Minibinder design against a HEAT repeat-containing protein from Pseudomonadota

Target sequence: MSHYSKEELDRLLKSTDKNIVIDALMYLCFNIDDPEWIQDKCIEAIESGKDEDVRGLGITCIGHVARMYSQINRKKVMPVLEHQLSNESLSGRAQDALDDIESFVK

Starting binder sequence: DEELIKLEKKFRRHSEKFRDYMEKFVRKIERAIERGDEEELEKLIERFKKRLEFFKYQYKNFKEIFIEIIEENQ

All structures and binding outcomes described here were computed, not measured.

1. R13G in the binder's helix 1, together with F54Y in helix 2, was predicted to weaken binding greatly. In the starting design, R13 lay against target M68, and F54 nestled among target M26, C29, F30, L57, T60 and H64. The variant could not be placed reliably on the target. A hydroxyl may fit poorly in that largely nonpolar pocket, and glycine can destabilize a helix, but the two effects were not separated.

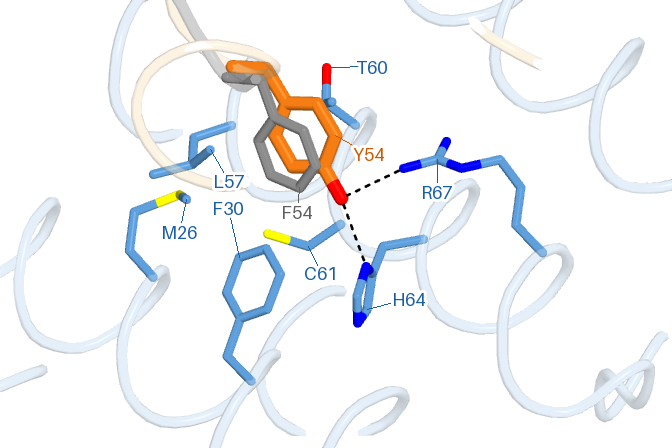
F54Y near target M26, F30, L57, T60, H64 and R67, with the old side chain gray, the new one orange and target residues blue. Throughout, dashed lines are the polar contacts of just the one model drawn; the text follows the consensus of the predictions, so the two can differ.

2. Q58M, in helix 2, left predicted affinity about the same. Glutamine and methionine both rested against target F30, so the greasier side chain found no new partner. The starting design remained the current lead.

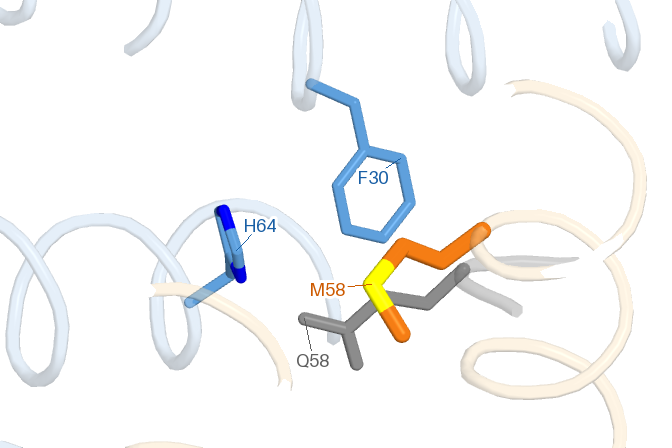
Q58M with target F30 and H64.

3. With Y57T in helix 2, the design was expected to be a weaker binder. The tyrosine had covered target M26, whereas the variant's position on the target was uncertain. Threonine is short and branched, and may have offered less surface and less helix stability. It was not kept.

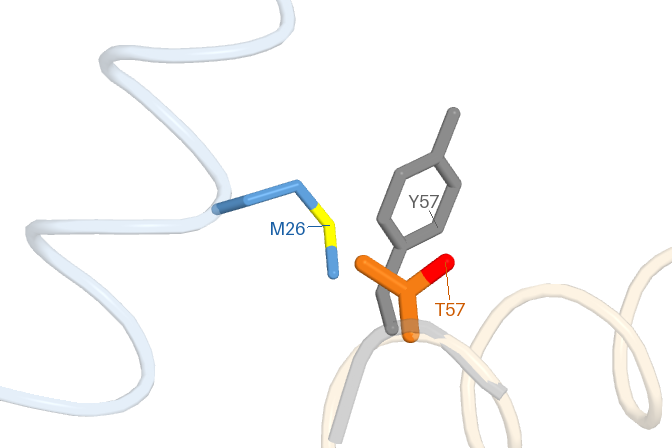
Y57T beside target M26, with the variant overlaid on the earlier design's pose.

4. Predicted affinity increased with K50H in helix 2. The lysine had formed a salt bridge with target D53; the histidine instead lay against target R93 and hydrogen-bonded to it. Binder R47 also gained a salt bridge with target D99. A mostly neutral ring may suit a neighboring arginine better than another positive charge does. This variant became the current lead.

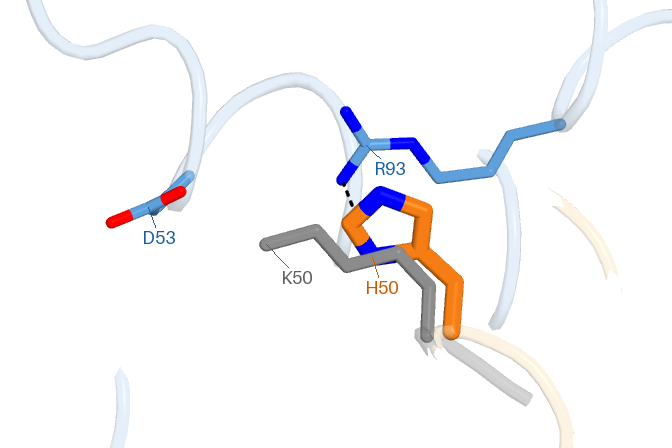
K50H with target D53 and R93.

5. The helix 1 pair R13K and K17R was predicted to strengthen binding. K13 kept the hydrogen bond to the backbone of target M68 and added packing against that residue. R17 kept the bond to the backbone of target R67 and the contact with target F104, and now also leaned on R67. Binder H14 and Y57 reached target F30, while binder N61 left it. Closer packing may explain the gain, though neither substitution could be credited alone. Both were carried forward.

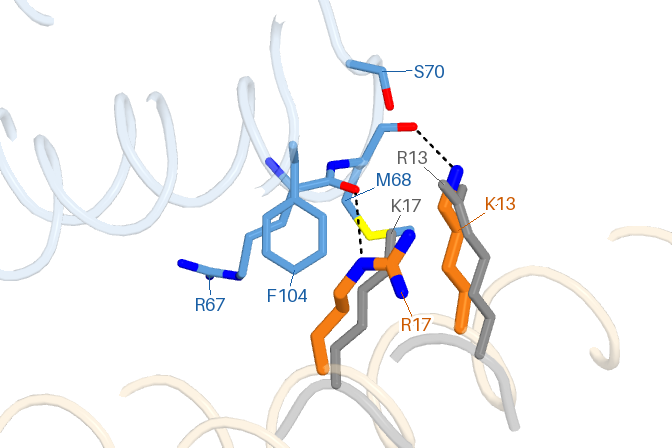
R13K and K17R with target R67, M68, S70 and F104.

6. K10P, in helix 1, was predicted to be very harmful. The lysine's hydrogen bond to the backbone of target F30 disappeared, and the proline only grazed target M68. Proline has no hydrogen bond donor and tends to kink helices, so it probably disturbed the binder's shape as well. The current lead kept K10.

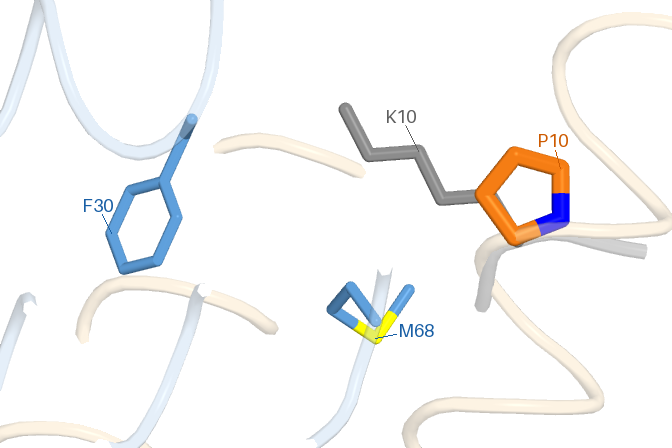
K10P with target F30 and M68.

7. Combining R51Q and E64V in helix 2 decreased predicted affinity. Q51 replaced a close approach of like charges with a hydrogen bond to target R67, and V64 made fuller contact with target M1 than the glutamate had. Both changes looked favorable locally, but binder F54 and Y57 lost touch with target F30. That loss may have outweighed the gains, which included binder N61 returning to F30. Neither substitution was kept.

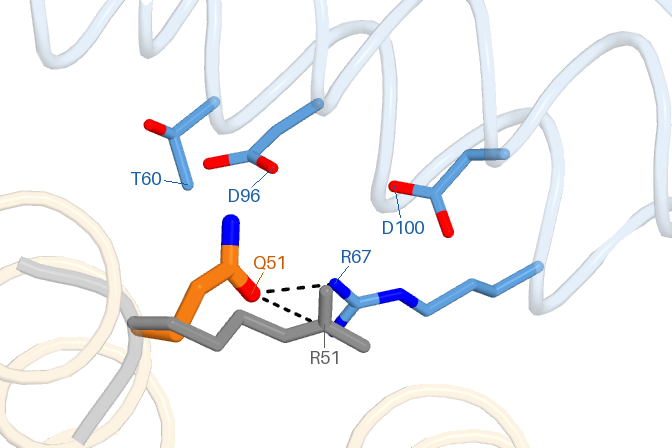
R51Q with target T60, R67, D96 and D100.

8. A variant carrying H50N and Y57T, both in helix 2, was expected to be a much weaker binder. N50 had no lasting partner, giving up the histidine's hydrogen bond and packing with target R93. T57 still touched target M26 and F30, though with a smaller side chain. Since Y57T had been unfavorable alone, both substitutions plausibly contributed. The current lead was unchanged.

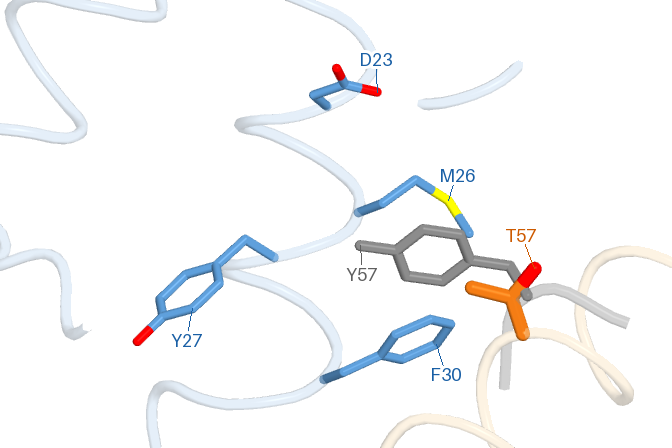
Y57T with target D23, M26, Y27 and F30.

9. Predicted affinity fell sharply with K13E in helix 1 and Q58F in helix 2. Glutamate cannot donate the hydrogen bond that K13 had made to the backbone of target M68, and it scarcely reached that residue. F58 met target F30 as the glutamine had, but binder Y57 lost F30 and binder H50 lost its bond to target R93. Either the charge reversal or the bulky ring could have been responsible, and both were dropped.

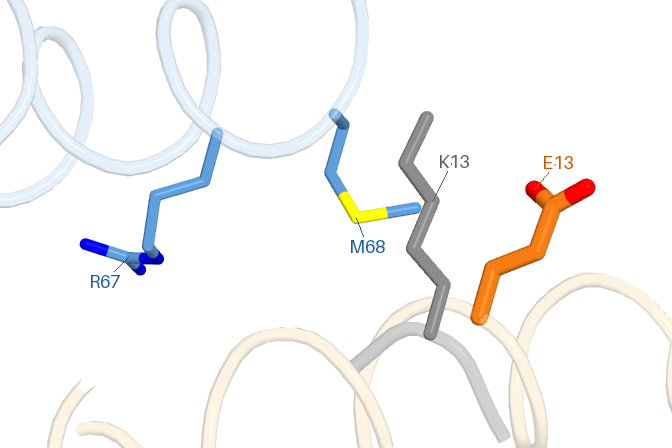
K13E with target R67 and M68.

10. F54Q with Q58S, both in helix 2, was predicted to weaken binding. Q54 hydrogen-bonded to target R67 and the backbone of target T60, but of the pocket that had surrounded the phenylalanine it packed only against F30. S58 still touched target F30. The new polar bonds probably did not repay the lost nonpolar burial, although the serine may have shared the blame. The pair was not retained.

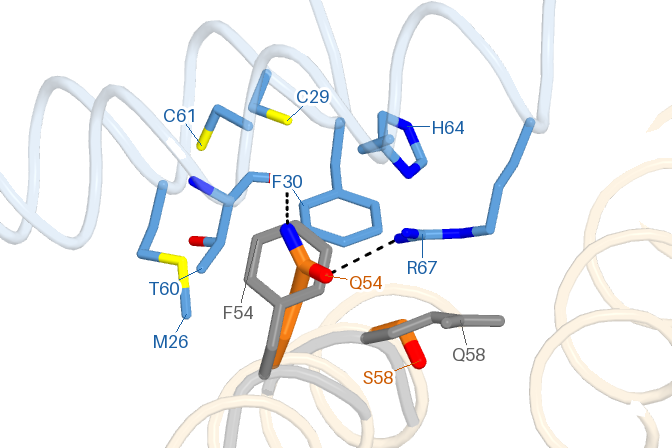
F54Q and Q58S with target M26, C29, F30, T60, C61, H64 and R67.

11. R17H, in helix 1, was predicted to be helpful. Histidine kept the packing against target R67 and F104 but gave up the hydrogen bond to the R67 backbone. Elsewhere, binder Q58 gained a hydrogen bond to target H64, and binder N61 replaced H14 against target F30. The contacts did not clearly explain the gain, though removing a positive charge beside R67 may have helped. This variant became the current lead.

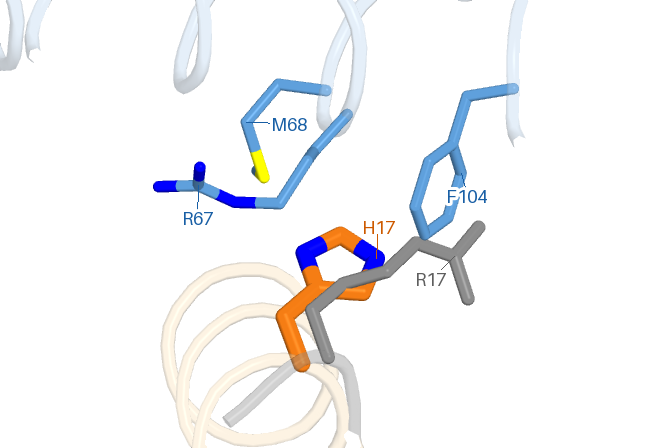
R17H with target R67, M68 and F104.

12. H14F in helix 1 and E68D in helix 2 together gave a design expected to be a stronger binder. H14 had lacked a stable partner, whereas F14 settled against target F30, H64 and M68. Binder K10 and F11 also packed onto F30 as F54 and Y57 withdrew from it, and the backbone of binder H17 gained a hydrogen bond to target R67. D68 lost the glutamate's hydrogen bonds to target H3 and the backbone of target M1. The new aromatic packing was the likelier source of the gain, but it was not tested alone. Both substitutions entered the current lead.

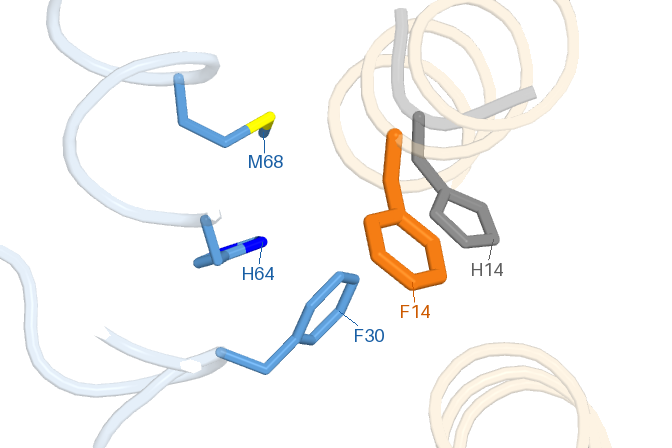
H14F with target F30, H64 and M68.

13. The helix 1 substitutions L7Y and H17R were predicted to weaken binding severely. Y7 reached target F30 and hydrogen-bonded to target N31, where the leucine had made no consistent contact. In the current lead, H17 had formed a network of hydrogen bonds with target R67. R17 kept the packing and the bond to the R67 backbone, and added one to target S70, but the rest of the network vanished, as did binder D20's salt bridge with R67. Those losses may have outweighed the tyrosine's new contacts. Neither substitution was kept.

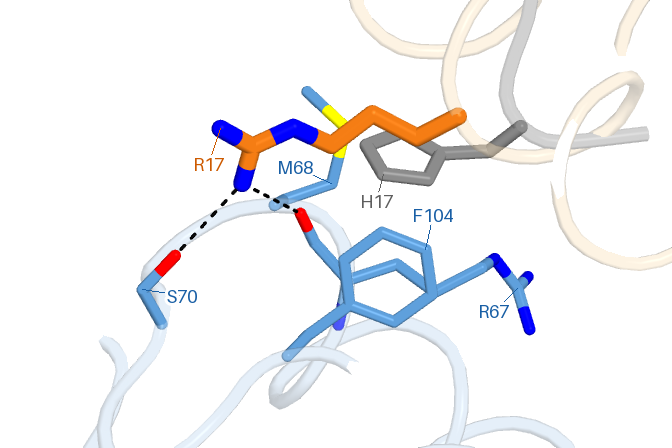
H17R with target R67, M68, S70 and F104.

14. H17R alone also caused a large decrease in predicted affinity. Again the arginine reached target S70 while part of the network with target R67 and binder D20's salt bridge were lost. Binder H50 also lost its bond to target R93. Arginine was therefore enough to account for the previous variant's decline. As in variant 11, the compact, mostly neutral histidine appeared to suit R67 better, and it stayed.

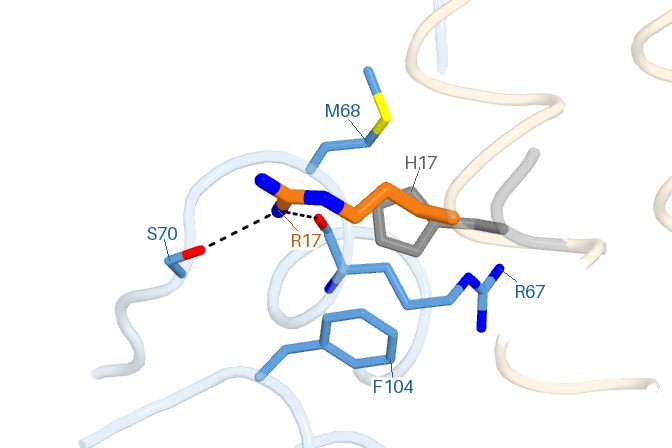
H17R, as a single substitution, with target R67, M68, S70 and F104.

15. N61M, in helix 2, was predicted to be harmless, with no clear benefit. Methionine spread over target M26, Y27 and F30, where the asparagine had held no persistent contact. However, binder F11 left F30, and binder F14 left target H64 and M68. Packing gained on one helix may have been canceled by packing lost on the other. The current lead stood.

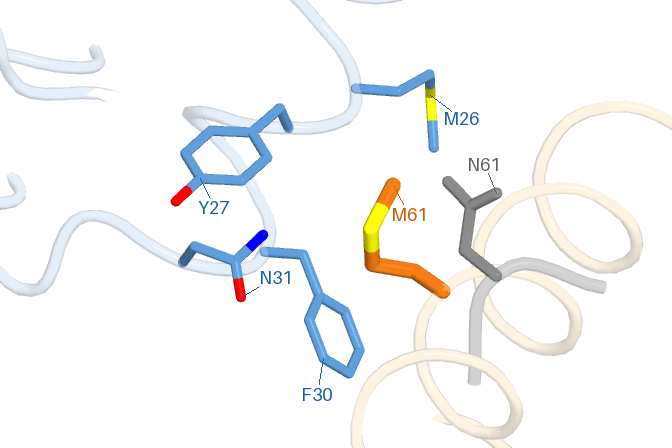
N61M with target M26, Y27, F30 and N31.

16. Q58M in helix 2, now made on the current lead, was predicted to be harmful. Here the glutamine donated a hydrogen bond to the backbone of target M26, which methionine could not do, although it packed against M26 and F30. Binder F11 and F14 also lost target F30, and F14 lost target M68. In variant 2 the glutamine had made no such bond, which may explain why the same substitution cost nothing then. It was not kept.

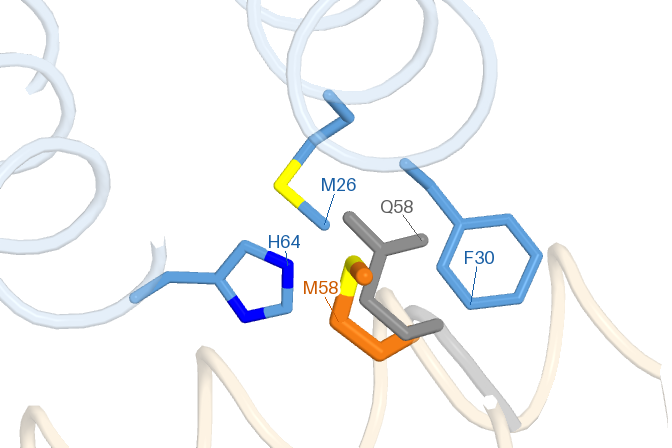
Q58M with target M26, F30 and H64.

The best design was variant 12, which differed from the start by R13K, H14F, K17H, K50H and E68D. It was expected to be a much stronger binder than the starting design, and its interface was modelled with confidence.

Final binder sequence: DEELIKLEKKFRKFSEHFRDYMEKFVRKIERAIERGDEEELEKLIERFKHRLEFFKYQYKNFKEIFIDIIEENQ

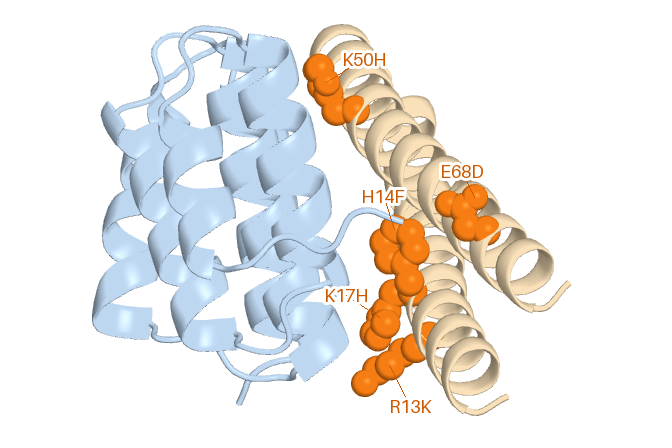
The final complex, with the target pale blue, the binder pale orange and the side chains that differ from the start as orange spheres.

Overall, the predictions favored aromatic side chains over the target's nonpolar surface. Binder F54 filled the pocket of target M26, C29, L57, T60 and H64, and F14 covered target F30, H64 and M68, although both positions were changed only in paired substitutions. Binder Y57 lay on target M26 and hydrogen-bonded to target D23. Around this core, the favored side chains could donate hydrogen bonds to the target's backbone: K10 to F30, K13 to M68 and Q58 to M26.

Beside target R67 and R93, the predictions favored histidine at binder positions 17 and 50 over the positively charged residues tried there. Binder D20 paired with target R67, while binder K28, R47 and R51 formed salt bridges with the target's acidic patch of D96, D99 and D100, and binder Y21 bonded to D96. Of these, only R51 was varied.

The predictions argued against proline at binder position 10, arginine in place of H17, threonine at 57 and methionine at 58 once the glutamine had a backbone partner. Variants with glycine or glutamate at 13, or tyrosine or glutamine at 54, also fared poorly, though always alongside another substitution. Extra nonpolar contact around target F30 brought no predicted gain when it came with a loss of F14's packing.